The starting design is an 84-residue minibinder with no reliably predicted position on its target, a phospholipase from Prochlorococcus. All structures and outcomes here are computed rather than measured.

Target: MTLGGANVWTNFSYGYRNESPSGWLLSPDRTRLILFIRNKKSPRNSMRIFAHTYYANDLGEPMAIKSSTQMYLDNAWDKWHDLQLEGWTFEELELPESV

Starting binder: RIIEEFLLLLGNYLDFDEIAIHLDEDSKGNFYFIFAVNGPDDEEIIESSGGPNVLRVPFDPDSEDFSKQFKSVIKKYKKFKKKQ

Backbone model:
């Protein structure tokens, strides 16, 4: 019970933690945003992740959708990390109404 | 805009293994879905438009035949995927 104290069930290694990349990444030139979001219709044992690319406005907010791709979980993590290594930054933005 | 909803619905029906769907509008205002196998890079998709690993499908976002048009796009995609 005490692997990391009394809050084992809230520990990052147990239950629902970040099982997939989720959220917005803003390009270094601030012209693009990519939303990573789980395809809820995909099975848990073969999870698929959408990466929706949007044009970004001067405030770093998503405008029109530009493209969309879908990838398996491992590739999604690779892409998520690779983009941040290339200078993309996480942004706390609201989900578009169409998503 | 209905175009975004169309794109998202396509993502739910596609057999996927790193296929990118790009929206394109030509100079005359015609809209296309561009499907690219193994090419999620936006710039590579644009440069390879019309290549053997790219499928370009016209669609009319103003059509009231949404379901029929959606089924047509899926059918073309599945034929394209079989050739890959």
């Amino acid at each position: 019970m005490t692997l990391g104290g009394a809050n084992v069930w809230t520990n990052f290694s147990y239950g629902y933690r970040n099982e997939s990349p989720s959220g917005w990444l803003l390009s270094p030139d601030r012209t693009r945003l990519i939303l990573f979001i789980r395809n809820k219709k995909s099975p848990r044992n073969s999870m698929r992740i959408f990466a929706h690319t949007y044009y970004a406005n001067d405030l770093g907010e998503p405008m029109a959708i530009k493209s969309s791709t879908q990838m398996y979980l491992d590739n999604a993590w690779d892409k998520w990390h690779d983009l941040q290594l290339e200078g993309w930054t996480f942004e706390e933005l609201e989900l578009p109404e169409s998503v | 805009r209905i175009i975004e909803e169309f794109l998202l619905l396509l993502g739910n029906y596609l057999d996927f293994d790193e296929i990118a769907i790009h929206l394109d509008e030509d100079s005359k205002g015609n809209f296309y879905f561009i499907f690219a196998v193994n090419g999620p890079d936006d710039e590579e998709i644009i440069e390879s438009s019309g290549g053997p690993n790219v499928l370009r499908v016209p669609f009319d976002p103003d059509s009231e035949d949404f379901s029929k048009q959606f089924k047509s796009v899926i059918k073309k995609y599945k034929k394209f995927k079989k050739k890959q």

Each trial makes one or more replacements in the incumbent, the best design so far, and is compared with it.

## Trial 1: The first helix

Carrying L8I, the binder is predicted to bind about as before. Leucine and isoleucine are similarly hydrophobic, and neither gives a dependable placement on the target. The starting design remains the incumbent.

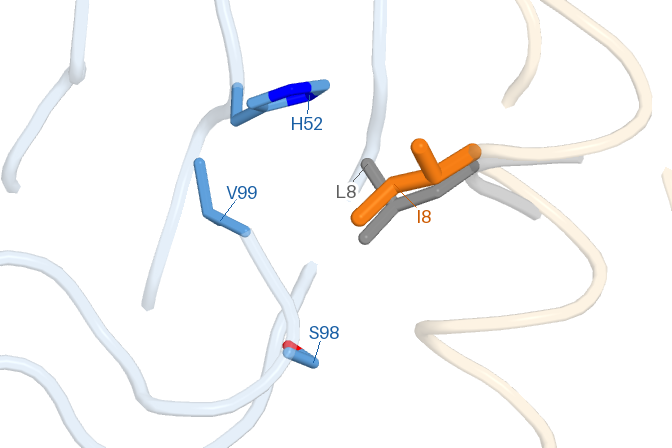
L8I near target His52, Ser98 and Val99, with the old side chain gray, the new one orange and the target's residues blue. Dashes in these pictures mark polar contacts in a single prediction; the text follows the consensus of the predictions, so the two can differ.

## Trial 2: Helix and strand

For the E4S+L8P+I21F variant, predicted affinity declines, so it is dropped. Neither design docks convincingly, leaving no contacts to compare. Proline may disrupt the first helix, but its effect is not isolated.

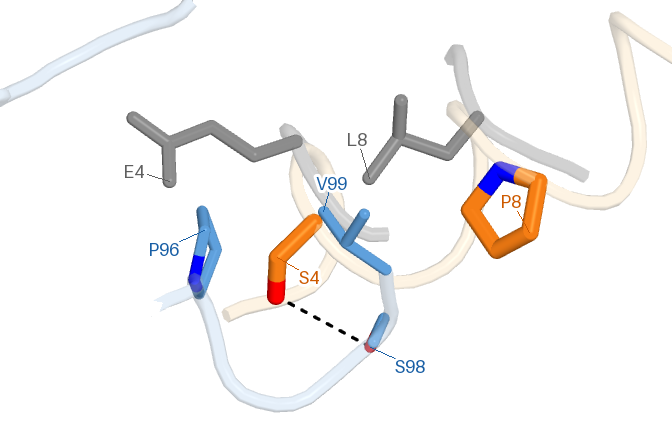
E4S and L8P near target Pro96, Ser98 and Val99, with the old binder laid onto the new pose.

## Trial 3: Helix, loop and strand

If L7R+F16H+A20E is introduced, binding is predicted to weaken. Three nonpolar side chains become polar or charged, but with the placement still uncertain, the cause is unclear. The incumbent stays.

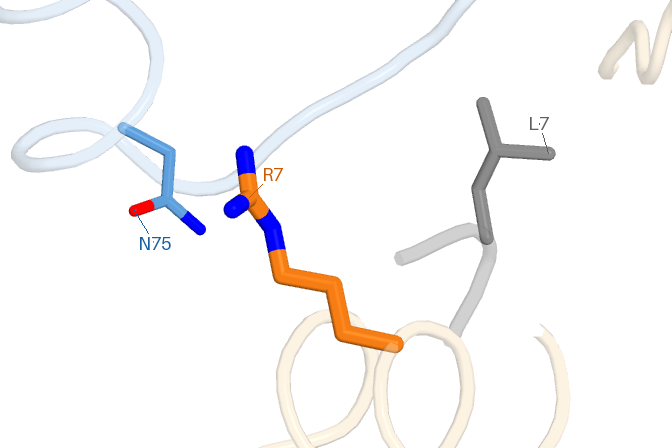
L7R near target Asn75, with the old binder laid onto the new pose.

## Trial 4: The loop

Given D17P, the variant is expected to surpass the incumbent. A credible complex appears, with binder Pro17 resting against target Arg48 and Tyr72. Proline's ring suits an aromatic neighbor, and its restricted backbone may steady the loop leading into the binder's first strand. D17P is carried forward.

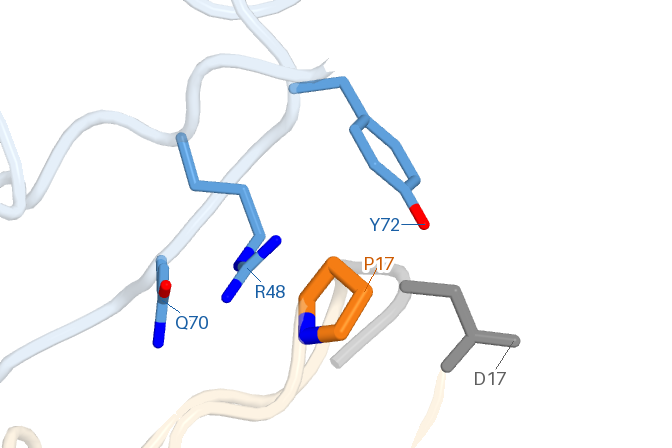
D17P with target Arg48, Gln70 and Tyr72.

## Trial 5: The first strand

If the binder takes on H22D, its engagement will likely be severely impaired. Binder His22 lies against target Ser67, whereas the aspartate variant has no reliable placement. In this background, the smaller, charged side chain may leave the strand poorly supported. His22 stays.

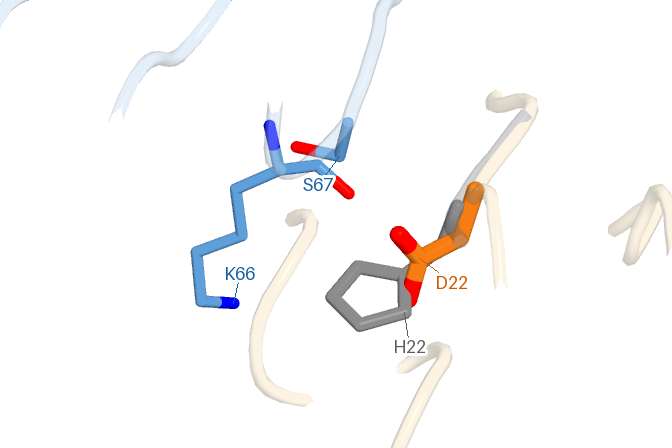
H22D with target Lys66 and Ser67.

## Trial 6: Helix and strand

The binder bearing E4D+E18G is predicted to stick better than the incumbent. Binder Glu4 hydrogen-bonds to target Tyr54 and Ser98; the shorter Asp4 bonds to the backbone of target Ile65 instead, while still packing against that residue. Binder Gly18 gives up glutamate's hydrogen bond to target Asn75 but keeps the backbone pairing with Gln70, which needs no side chain.

Binder Ile19 also loses its backbone bond to target Gln70, and binder Ala20 its packing on target Thr69. These losses leave the gain hard to explain, and neither replacement can be credited alone. Both are kept.

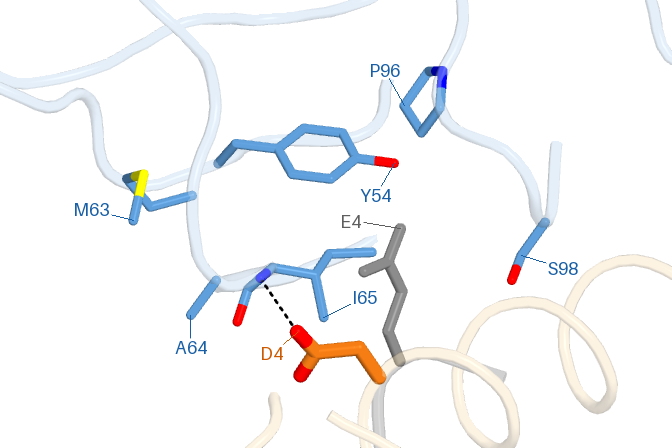
E4D with target Tyr54, Ala64, Ile65 and Ser98.

## Trial 7: Loops and strand

With D15Y+H22Y+N38Y, the binder is predicted to bind far less readily, and it no longer docks dependably. Neutral tyrosine cannot reproduce the salt bridge from binder Asp15 to target Arg48, a plausible cause. However, binder His22, which contacts target Ser67, changes too, as does binder Asn38, which has no consistent partner. All three are discarded.

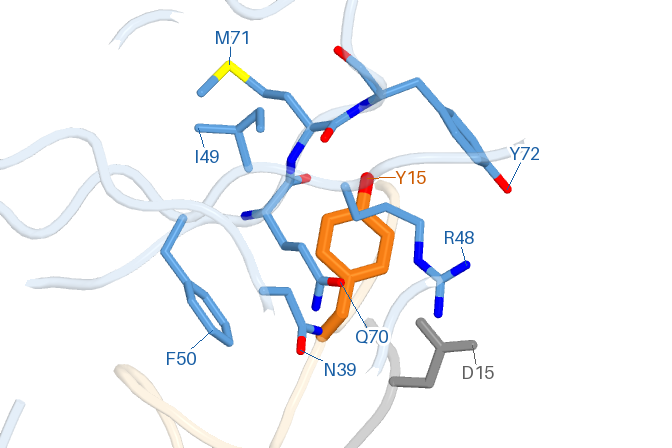
D15Y near target Arg48, Phe50 and Tyr72, with the variant laid onto the earlier design's pose.

## Trial 8: Helix and strand

For the L8Q+I19F+I21L variant, computed affinity falls sharply, and the placement becomes uncertain. Binder Leu8 nestles among target His52, Ile65, Ser98 and Val99, a partly hydrophobic patch that probably suits polar glutamine poorly. Binder Ile19 only grazes the target, but binder Ile21 pairs its backbone with target Ser68, and leucine favors strands less than isoleucine does. The causes cannot be separated, and the incumbent stands.

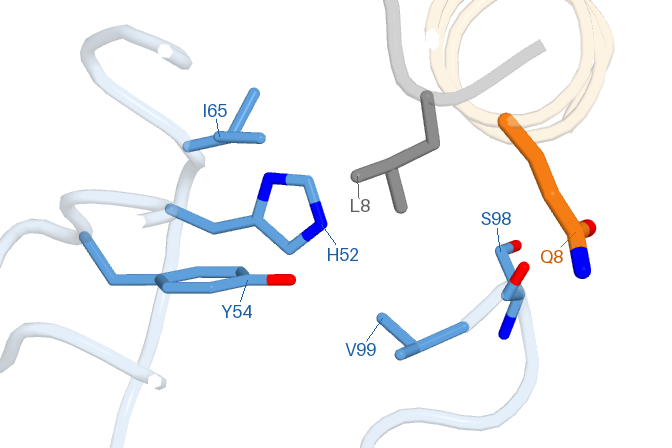
L8Q near target His52, Ile65, Ser98 and Val99, with the variant laid onto the earlier design's pose.

## Trial 9: Helix and strand

Introducing E5H+I21Y+H22D is predicted to weaken binding greatly. In the incumbent, binder Glu5 touches target Ser98, while binder Ile21 and His22 meet target Ser68 and Ser67. The variant has no trustworthy docking and is dropped. Changing adjacent strand residues may disturb the pairing, although H22D alone was already costly in trial 5.

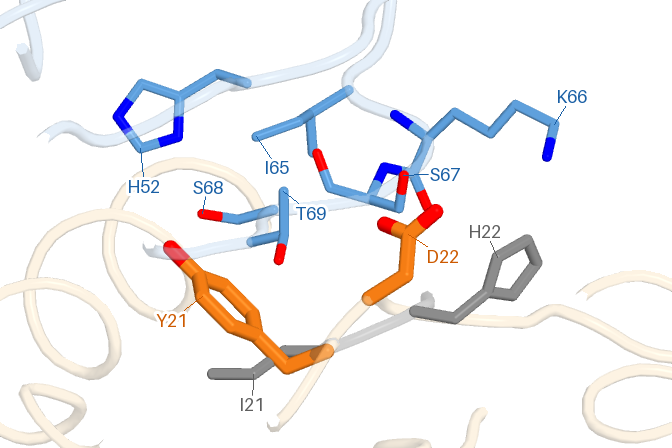
H22D and I21Y near target Lys66, Ser67 and Ser68, with the variant laid onto the earlier design's pose.

## Trial 10: The first strand

Given L23K, the variant is expected to outperform the incumbent. Binder Lys23 preserves leucine's backbone pairing with target Lys66 and adds a hydrogen bond to the backbone of target Ile65. Its long side chain ends in a donor group that leucine lacks, which plausibly secures this end of the strand. Lys23 is kept.

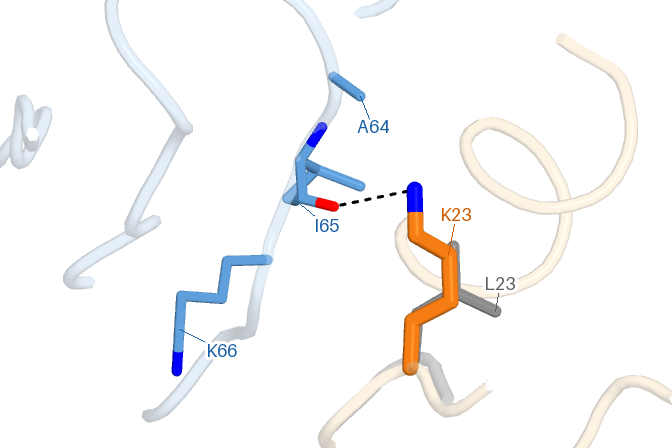
L23K with target Ala64, Ile65 and Lys66.

## Trial 11: Helix and strand

If the binder takes on E5M+L7A+A20E, its engagement will likely be badly impaired. Binder Leu7 packs against target Ile65, and alanine is probably too short to substitute. Binder Glu5 only brushes target Ser98, and binder Ala20 skims target Ser68 and Thr69, though glutamate there adds bulk and charge. Any of these changes could contribute to the loss of a defined placement, and none is kept.

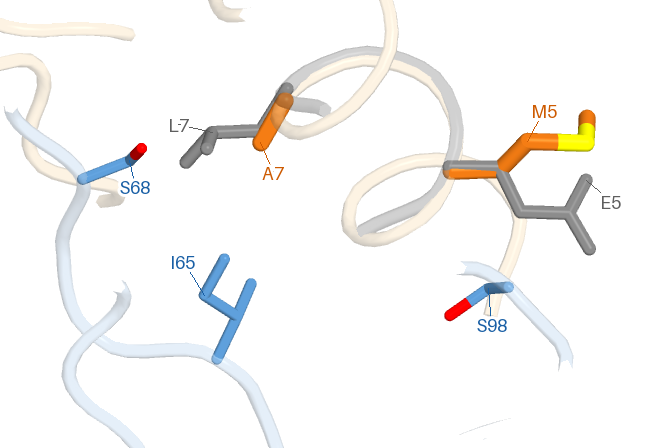
L7A and E5M with target Ile65, Ser68 and Ser98.

## Trial 12: Helix, loop and strand

The binder bearing E5Q+P17Y+K23M is predicted to stick far worse than the incumbent, with no convincing docking. Besides altering a marginal contact at position 5, it removes two earlier gains: binder Pro17, now against target Arg48, Met71 and Tyr72, and binder Lys23. Tyrosine lacks proline's rigidity, and methionine's side chain cannot donate a hydrogen bond to target Ile65. Either loss may matter, and the incumbent stays.

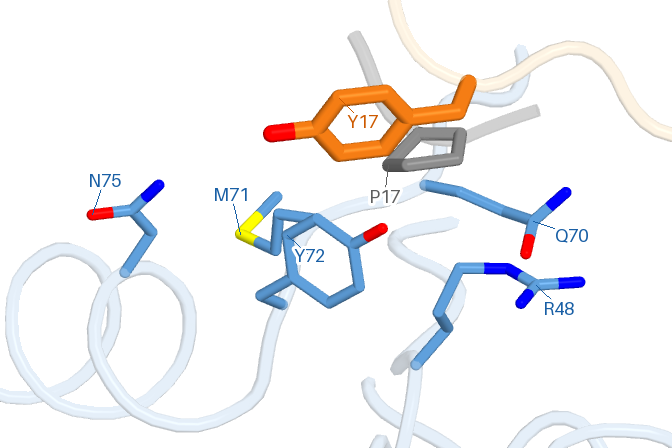
P17Y with target Arg48, Met71 and Tyr72.

## Trial 13: Helix and strand

With L7K+I21V, the binder is predicted to bind much less readily, again without a reliable placement. Lysine puts a charge where binder Leu7 meets hydrophobic target Ile65. Valine at binder position 21 could in principle keep the backbone bond to target Ser68, so L7K is the likelier cause, though it is untested alone. Neither is adopted.

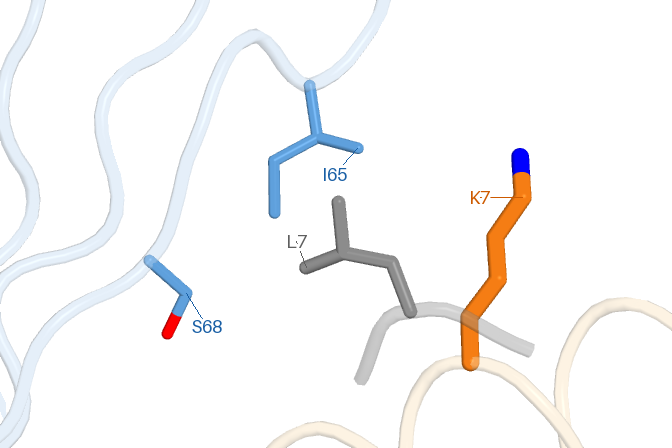
L7K near target Ile65 and Ser68, with the variant laid onto the earlier design's pose.

## Trial 14: The first strand

For the A20S variant, predicted affinity improves. Like alanine, binder Ser20 makes only glancing contact with target Ser68 and Thr69. The differences lie elsewhere: binder Phe16 now packs against target Phe50, Thr69 and Gln70, while binder Asn12 stops packing against Phe50. The gain may therefore be indirect, through a shift that seats the loop's aromatic ring. Ser20 is carried forward.

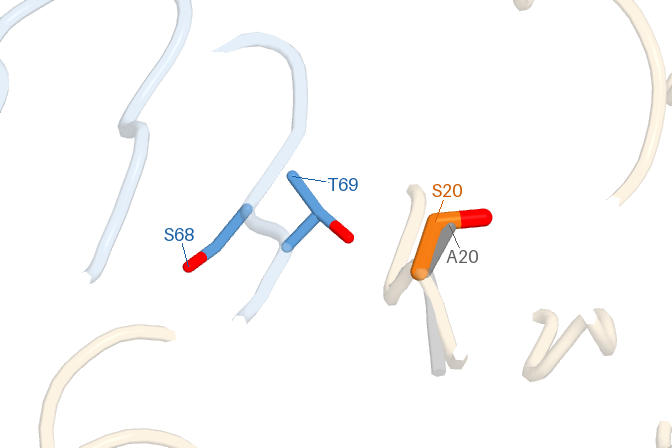
A20S with target Ser68 and Thr69.

## Trial 15: Two helices and the strand

If G11A+H22D+K82A is introduced, binding is predicted to improve, and all three are adopted. Binder Gly11 lightly touches target Phe50 and Gln70; Ala11, which may stabilize the helix, lightly touches Phe50, His52 and Ser68. Binder Asp22 rests on target Ser67 as histidine did, and position 82 has no lasting contact either way. Binder Phe16 gains target Ser68, while binder Asp4 loses its hydrogen bond to target Ile65 and binder Asp42 its salt bridge to target Lys66.

No single replacement can take the credit. H22D was very costly in trial 5, so its effect appears to depend on the surrounding sequence.

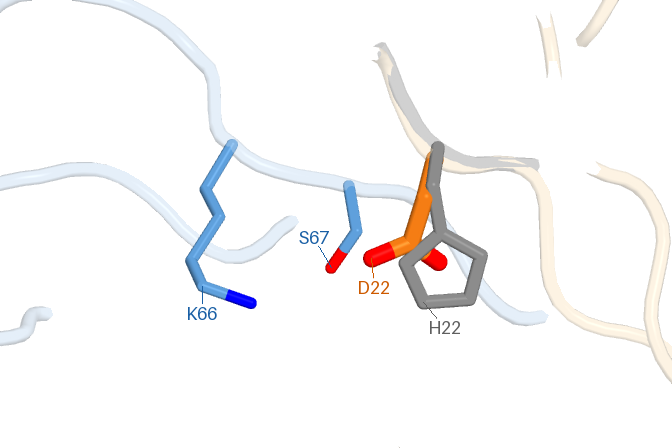
H22D with target Lys66 and Ser67.

## Trial 16: The first helix

Given D4Q, the variant is expected to fall short of the incumbent. Binder Gln4 contacts target Ala64 as well as Ile65, which Asp4 already touches, so the contacts do not explain the decline. The position may prefer a short, acidic side chain. Asp4 stays.

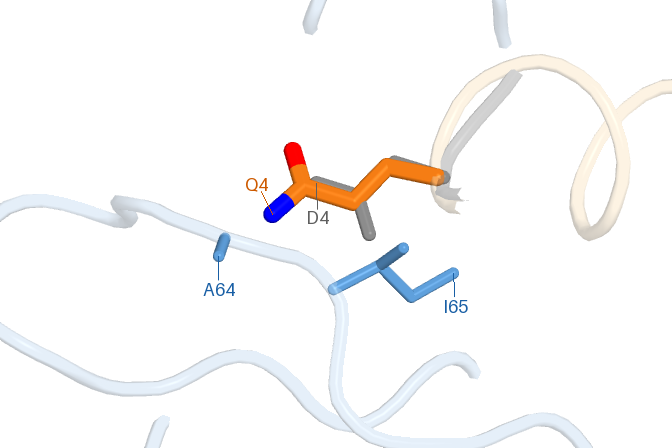
D4Q with target Ala64 and Ile65.

## Trial 17: The first strand

If the binder takes on I19F, its engagement will likely be about the same. Binder Ile19 grazes target Ser68, Thr69 and Gln70, whereas Phe19 forms a backbone hydrogen bond with Gln70, which does not use its ring. This tolerance suggests that the other replacements drove the decline in trial 8, although the background differs. The incumbent is retained.

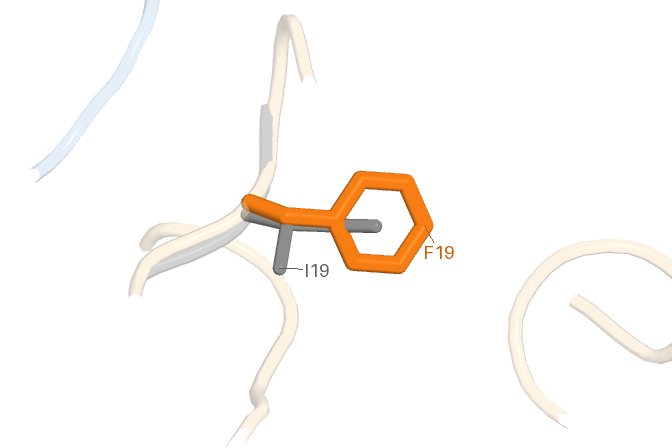
I19F, with no target residue close enough to be drawn.

## What the target wants

The best design comes from trial 15 and carries E4D+G11A+D17P+E18G+A20S+H22D+L23K+K82A. It is predicted to bind far better than the starting design, through a confidently modelled interface.

Final binder: RIIDEFLLLLANYLDFPGISIDKDEDSKGNFYFIFAVNGPDDEEIIESSGGPNVLRVPFDPDSEDFSKQFKSVIKKYKKFKAKQ

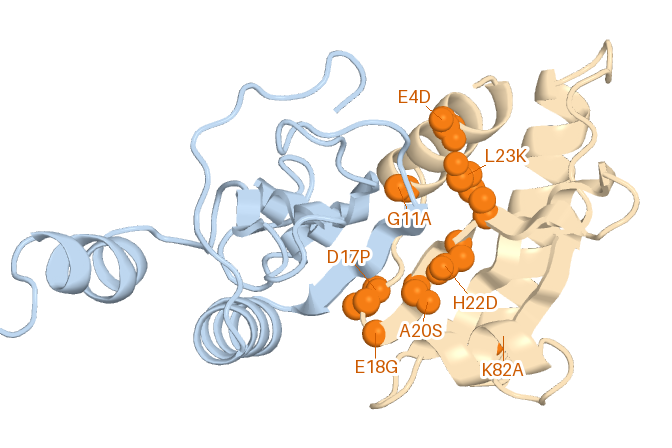
The final complex, with the target pale blue, the binder pale orange and side chains that differ from the start as orange spheres.

The predictions favor a binder strand that pairs with the target's strand, joining binder Gly18 to target Gln70 and binder Ile21 to target Ser68. Along it, they favor a small residue at position 20, preferably serine, and a donor such as Lys23 for the backbone of target Ile65. Position 19 accepts isoleucine or phenylalanine, while aspartate at 22, against target Ser67, is tolerated only in some backgrounds.

In the binder's helix, they favor hydrophobic Leu7 and Leu8 and a short Asp4 around target Ile65, with binder Asn12 making a backbone hydrogen bond to target Lys41. In the loop, they favor acidic Asp15 opposite target Arg48, aromatic Phe16 against target Phe50 and rigid Pro17 against target Tyr72.

The predictions disfavor glutamine at binder position 4. Less certainly, because these replacements came in groups, they argue against shrinking or charging Leu7, making Leu8 polar, neutralizing Asp15, putting glutamate at 20, or replacing Pro17, Ile21 or Lys23.